The target is a DUF6630 family protein from Metabacillus fastidiosus: MDLYSKIIKEKIFSVKEAEEAFDYLNDNYYVAYIDWKLDFEDVVYNLNLLLHKLGYEQLELRDNDDLLGEEAIEYIAKYINNENWECISIDVDTDGLYIGIVNLRHIEELEKAVEQLGYKLYRY

The starting design is a 94-residue minibinder: MTLEEKLRKVEQLEREFMAAARAPQNADMDDVIRQFREFLRQVGVSESDPDAAEGLGLAEGAKTGDNQAVISALYGVVYSLAKIRKALQRALRQ

Backbone model:
Amino acid sequence: MDLYSKIIKEKIFSVKEAEEAFDYLNDNYYVAYIDWKLDFEDVVYNLNLLLHKLGYEQLELRDNDDLLGEEAIEYIAKYINNENWECISIDVDTDGLYIGIVNLRHIEELEKAVEQLGYKLYRY
Amino acid sequence: MTLEEKLRKVEQLEREFMAAARAPQNADMDDVIRQFREFLRQVGVSESDPDAAEGLGLAEGAKTGDNQAVISALYGVVYSLAKIRKALQRALRQ
Repeated sequence: MDLYSKIIKEKIFSVKEAEEAFDYLNDNYYVAYIDWKLDFEDVVYNLNLLLHKLGYEQLELRDNDDLLGEEAIEYIAKYINNENWECISIDVDTDGLYIGIVNLRHIEELEKAVEQLGYKLYRY
Repeated sequence: MTLEEKLRKVEQLEREFMAAARAPQNADMDDVIRQFREFLRQVGVSESDPDAAEGLGLAEGAKTGDNQAVISALYGVVYSLAKIRKALQRALRQ
């Protein structure tokens, strides 16, 4: 059971408890918090921290000041996704999204756990 | 330094060191170490802090390393900086 599934399966039933769990994941580079107005360059920067943590190649993308927040994530995910892992986000009813890069064999378990908390996992 | 000044400084260093990681052949690792140590002193974080110590160790090794060693060192330092930034952001919300 990976860290995502463990935290979510412990059935954290308050918004504060869920936020503390996602803050832990964010502080340790398992996810990145992307505000809805975060510009493209900063979204790339945050995703590169996750990619480096995983030992993957960093992104070298031209800046695109028209793409913010989730729109930037959706565009960038095309450069991250492959047959082994996929960029996802988790909406915990805030002004942003927690983005992770997850092995495909775990996505269905993670999506179920997130849904049991009443939140939504988006795939890109 | 105020909390706001510390926050602006850490964000500046994150941008500067990530730019260096994109052009590691041009990185001056002595300057990176100097700036990082000075910042740790300014914010009251010990060089013995596990994240700071890891970043410093990687940066010292990268002085005689290849571009990949430089990139790894810069990310190690940035991980410490980003954690400090998140702590500063939490402190400002209180």

The site is largely helical. The target's Tyr29, Tyr45, Leu49 and His52 offer aromatic and nonpolar surface, alongside polar Asn26, Asp27, Lys53 and Gln58. The binder meets them mainly with helix 4, while helix 1 also reaches Tyr45.

All structures and binding effects described here are computed predictions, not measurements. Each variant is compared with the parent, the best design up to that point.

## Variant 1: Y75S

The swap Y75S, in helix 4, is predicted to bind far more weakly. The parent's Tyr75 lies against the target's Leu49, His52 and Gln58, whereas the variant cannot be placed reliably. Serine keeps a hydroxyl but is probably too short to span this surface.

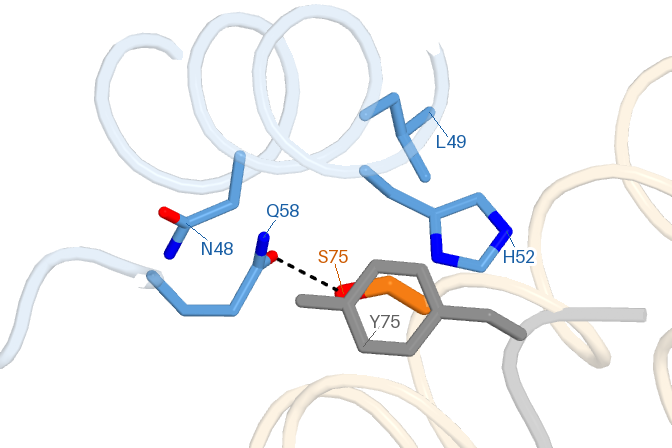
Y75S beside Leu49, His52 and Gln58, with the old side chain gray, the new one orange and target residues blue. Throughout, dashed lines are the polar contacts of just the one model drawn; the discussion ignores those that don't recur across predictions.

## Variant 2: Y75N

Y75N ranks far lower than the parent. Its docking is uncertain, but a short polar amide seems a poor substitute for a ring resting on the target's Leu49.

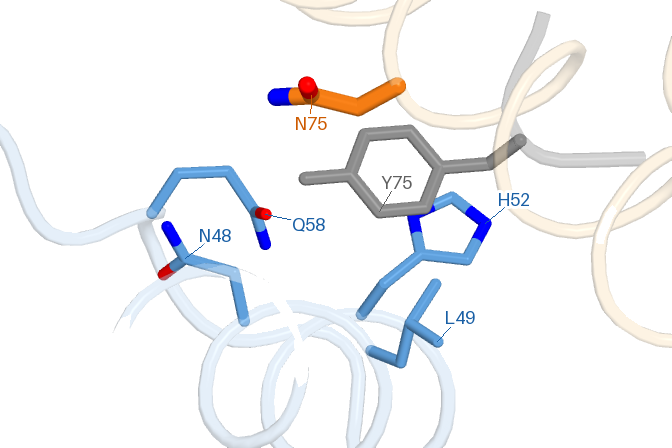
Y75N with the target's Asn48, Leu49, His52 and Gln58.

## Variant 3: M18E

In helix 1, M18E is expected to reduce affinity greatly. The binder's Met18 leans on the target's Tyr45; with glutamate, no dependable complex emerges. Taking a carboxylate out of water to face an aromatic ring is plausibly costly.

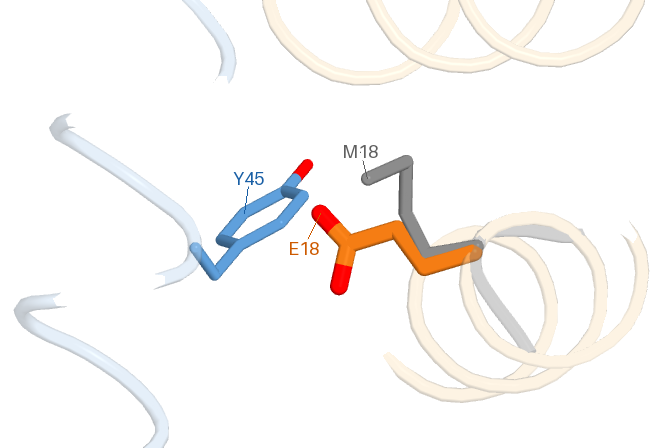
M18E laid onto the parent's pose, beside the target's Tyr45.

## Variant 4: Y75M

Y75M is inferior by the score. Methionine keeps contact with the target's Leu49 and Gln58 and exchanges His52 for Tyr45 and Asn48. The binder's Lys86 now touches the target's Tyr29, but its Tyr79 loses a backbone hydrogen bond to that residue. A long, flexible, nonpolar chain appears to replace the ring only partly.

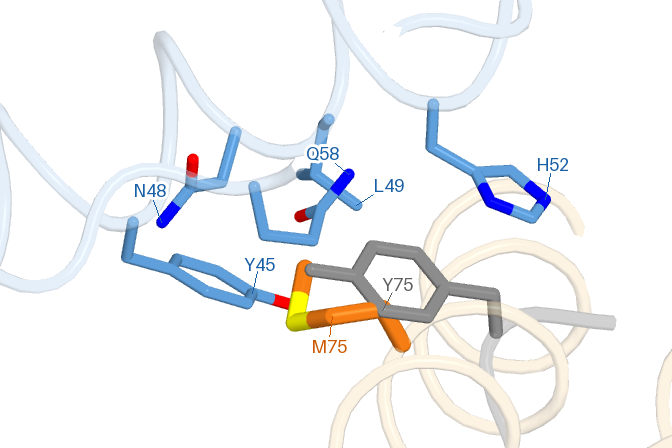
Y75M among the target's Tyr45, Asn48, Leu49, His52 and Gln58.

## Variant 5: M18A and Y75L

Together, M18A and Y75L rank far lower. Both shorten side chains that reached the target, at Tyr45 and around Leu49 respectively, and the binding mode becomes unclear. Lost packing is a likely cause, though this variant cannot separate the swaps.

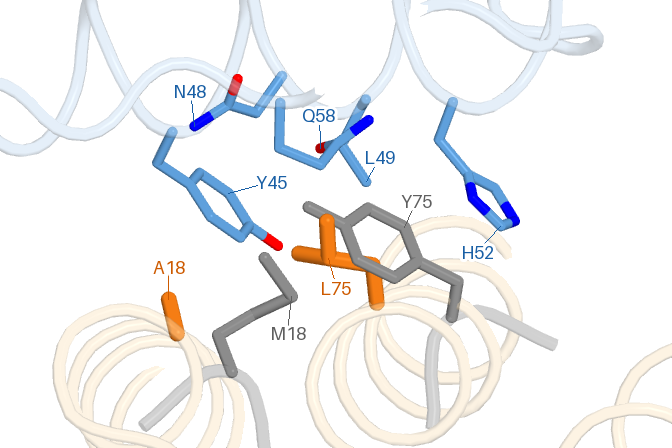
M18A and Y75L with the target's Tyr45, Leu49, His52 and Gln58.

## Variant 6: Y75A and Y79G

With Y75A and Y79G, the design is predicted to bind much more weakly. The parent's Tyr79, a helical turn from Tyr75, contacts the target's Tyr29, Leu49 and His52 and hydrogen-bonds to the backbone at Leu49 and Lys53. Without either ring, no convincing fit is found. Glycine may also destabilize the helix.

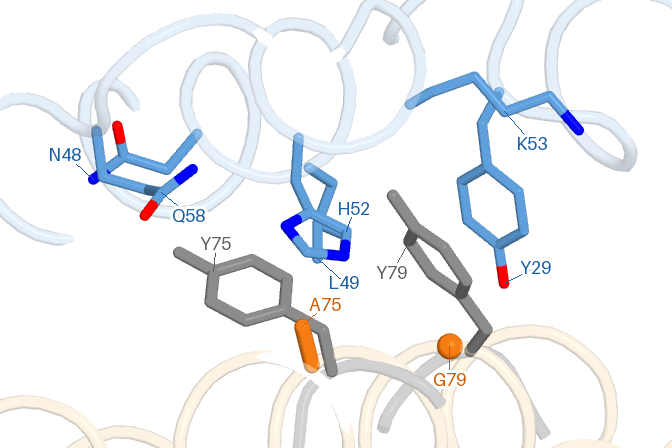
Y75A and Y79G laid onto the parent's pose, near the target's Tyr29, Leu49, His52 and Gln58.

## Variant 7: E14Y

E14Y, in helix 1, is far inferior by the score. The binder's Glu14 hydrogen-bonds to the target's Tyr45, a natural pairing of carboxylate and phenol. Tyrosine is bulkier and a poorer acceptor, which may explain why the variant has no settled placement.

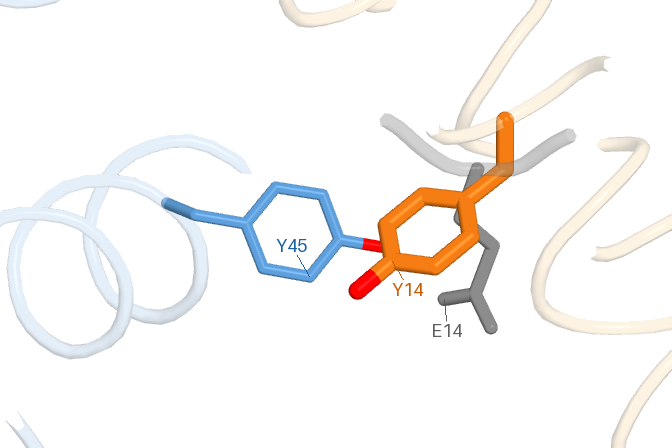
E14Y beside the target's Tyr45.

## Variant 8: Y75L

Y75L alone ranks far lower. Tyrosine's contacts with the target's Leu49, His52 and Gln58 give way to an uncertain arrangement. Branched leucine fares worse than the longer methionine, suggesting that reach and shape matter as well as hydrophobicity.

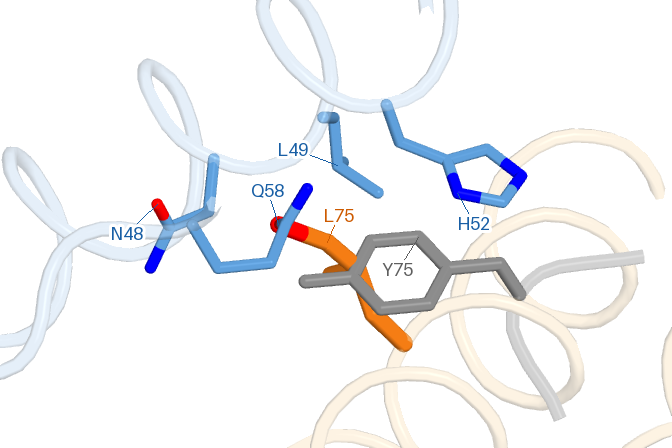
Y75L with the target's Asn48, Leu49, His52 and Gln58.

## Variant 9: V78W

V78W, in helix 4, is expected to reduce affinity sharply. The parent's compact Val78 sits against the target's Tyr45. A large indole may crowd this spot, although the modelled complex is too doubtful to establish a clash.

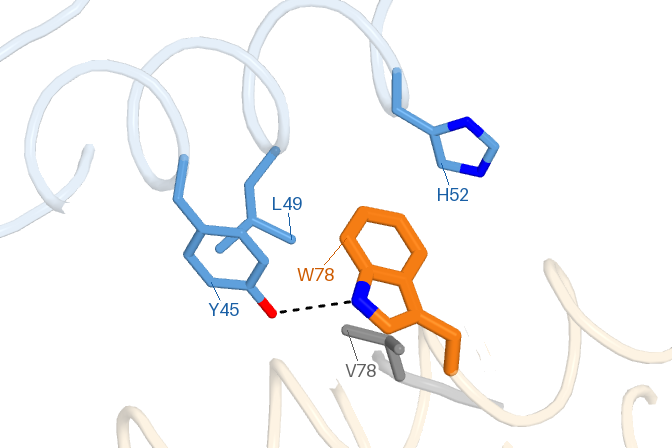
V78W near the target's Tyr45, Leu49 and His52.

## Variant 10: R85E and K86D

The helix 4 pair R85E and K86D is predicted to bind far more weakly. The binder's Arg85 grazes the target's Tyr45, and its Lys86 hydrogen-bonds to the target's Asn26 at both side chain and backbone. The variant docks unreliably. Its carboxylates cannot donate those bonds and may repel the target's Asp27, but neither swap is tested alone.

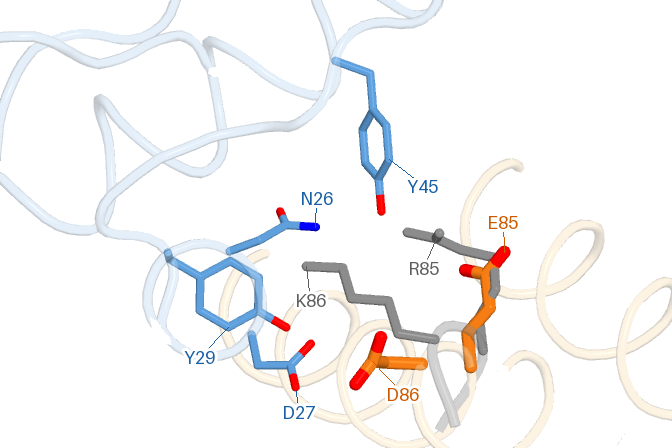
R85E and K86D laid onto the parent's pose, with the target's Asn26, Asp27, Tyr29 and Tyr45.

## Variant 11: Y75H

By the score, Y75H is far inferior. No trustworthy contacts replace those of tyrosine around the target's Leu49. Histidine's ring is smaller and more polar, so aromaticity alone appears insufficient.

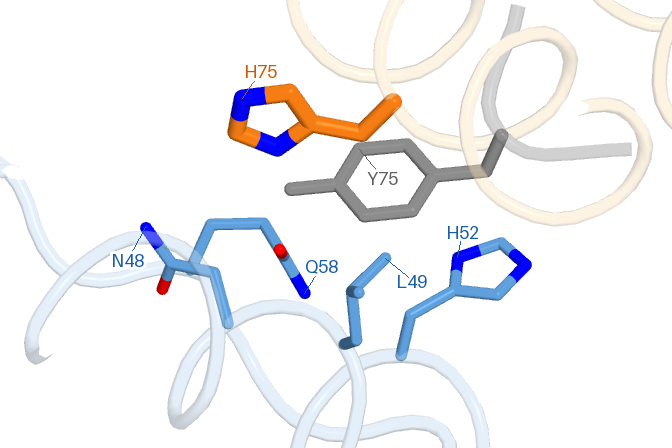
Y75H with the target's Asn48, Leu49, His52 and Gln58.

## Variant 12: Y79V

Y79V ranks lower. Valine retains the contacts with the target's Tyr29 and His52, but loses the packing against Leu49 and the hydrogen bonds to the Leu49 and Lys53 backbone. The binder's Arg22, Asp51 and Ile71 newly engage the target's Glu41, Lys53 and Glu60, respectively, apparently without compensating for the missing phenol.

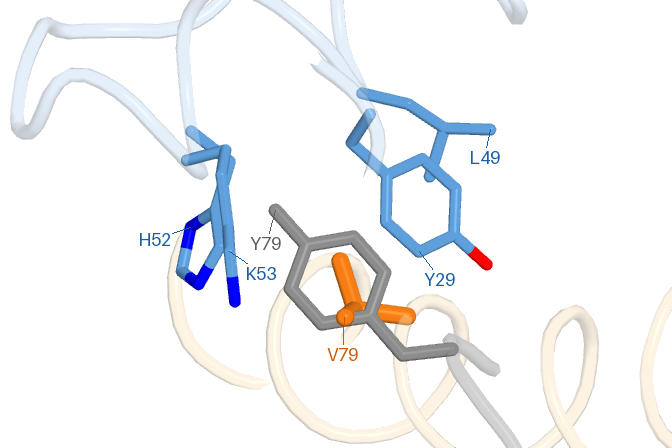
Y79V among the target's Tyr29, Leu49, His52 and Lys53.

## Variant 13: I71E and Y75L

Combining I71E with Y75L is expected to reduce affinity greatly. The binder's Ile71, in helix 4, only brushes the target's Gln58, and the variant's position is unresolved. Since Y75L causes a large drop by itself, little can be learned about the glutamate.

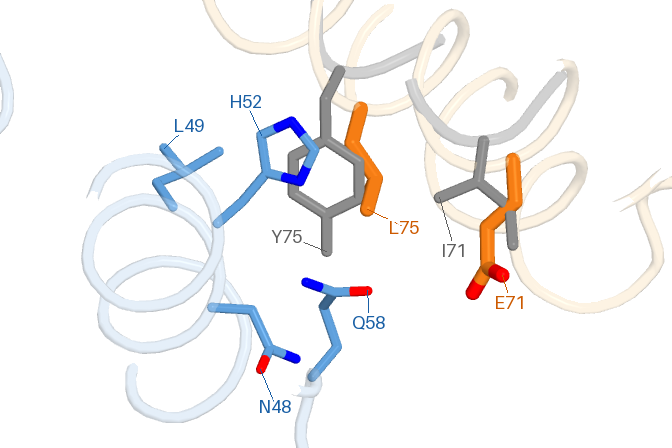
I71E and Y75L laid onto the parent's pose, near the target's Leu49, His52 and Gln58.

## Variant 14: K86N

K86N is predicted to bind far more tightly and becomes the parent. The binder shifts, and Asn86 hydrogen-bonds to the target's Tyr29 in place of lysine's bonds to Asn26. The binder's Lys83 now meets the target's Asp27, and its Arg90 gains a salt bridge to the target's Asp23. In exchange, the binder's Tyr75 loses packing against the target's Gln58, and its Tyr79 loses the backbone bond to Tyr29. A short, neutral amide may permit this new seating without the repulsion an aspartate would bring.

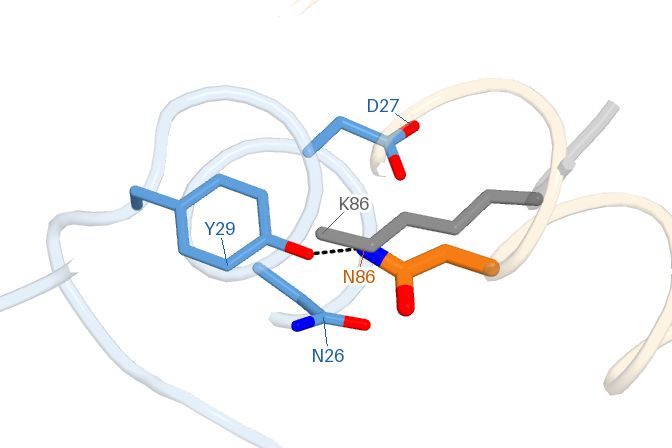
K86N with the target's Asn26, Asp27 and Tyr29.

## Variant 15: M18L and V78L

Adding M18L and V78L gives a design that is superior by the score, and both are carried forward. The leucines each press against the target's Tyr45, which Met18 already contacted but Val78 only skimmed after the shift. The binder's Arg22 gains a salt bridge to the target's Glu41, and its Glu54 a hydrogen bond to the target's His52. Meanwhile, its Tyr75 loses contact with His52 and a hydrogen bond to Gln58, and its Tyr79 releases the target's Leu49 backbone. A snugger fit around Tyr45 may explain the gain, though neither swap can be credited alone.

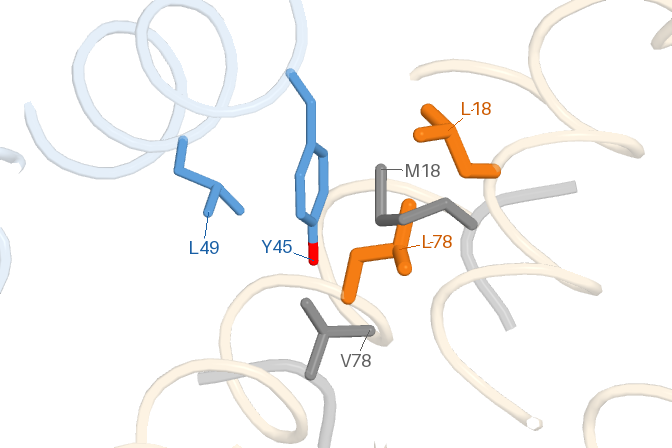
M18L and V78L beside the target's Tyr45 and Leu49.

## Variant 16: K83M

K83M, in helix 4, ranks about level with the parent and is not kept. Lysine rests on the target's Tyr29, whereas methionine touches Asn28. The binder's Arg22 and Gln68 gain polar interactions while its Glu14, Glu54 and Arg85 lose hydrogen bonds, changes that may roughly cancel.

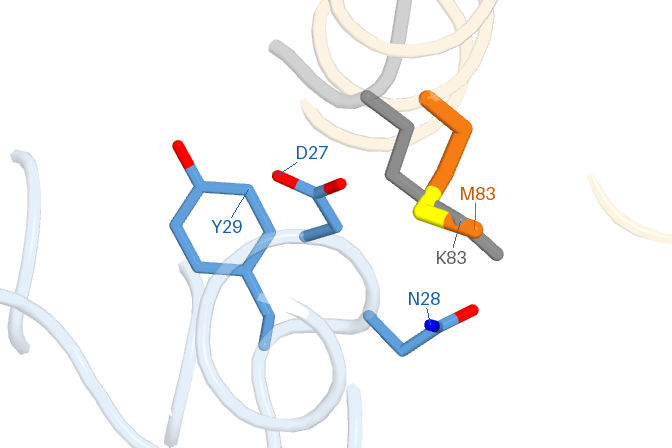
K83M with the target's Asp27, Asn28 and Tyr29.

## The final design and the site's preferences

Variant 15, carrying M18L, V78L and K86N, is best overall and ranks far higher than the start, with a confidently modelled interface: MTLEEKLRKVEQLEREFLAAARAPQNADMDDVIRQFREFLRQVGVSESDPDAAEGLGLAEGAKTGDNQAVISALYGVLYSLAKIRNALQRALRQ

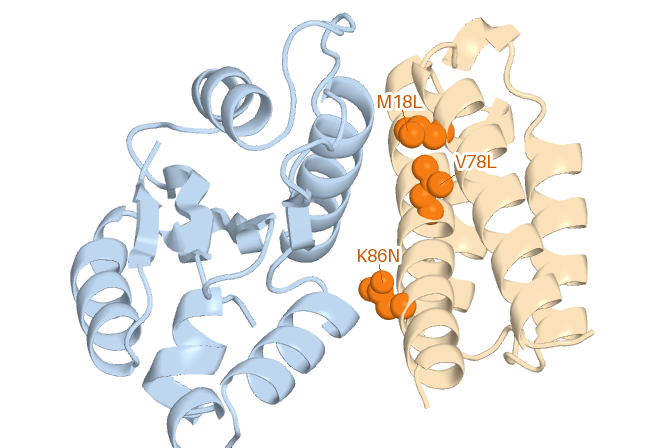
The final complex, with the target pale blue, the binder pale orange and the side chains from M18L, V78L and K86N as orange spheres.

The predictions favor tyrosines at binder positions 75 and 79. In the final model, the first lies against the target's Tyr45, Asn48 and Gln58 and hydrogen-bonds to Asn48. The second contacts the target's Tyr29, Leu49, His52 and Lys53, with hydrogen bonds to Lys53 and the Asn28 backbone. Every replacement tried at either position ranks lower.

Around the target's Tyr45, the favored binder supplies a hydrogen-bond acceptor, Glu14, and medium-sized nonpolar side chains at 18 and 78. At 86 it has a short neutral amide, which in the final model bonds to the target's Asn26 backbone. Its Arg22 pairs with the target's Glu41, and its Arg90 with the target's Asp23 and Asp27. Binder position 83 accepts lysine or methionine.

The predictions argue against shrinking either tyrosine, placing glutamate at 18, putting a bulky aromatic at 14 or 78, or making 85 and 86 acidic together.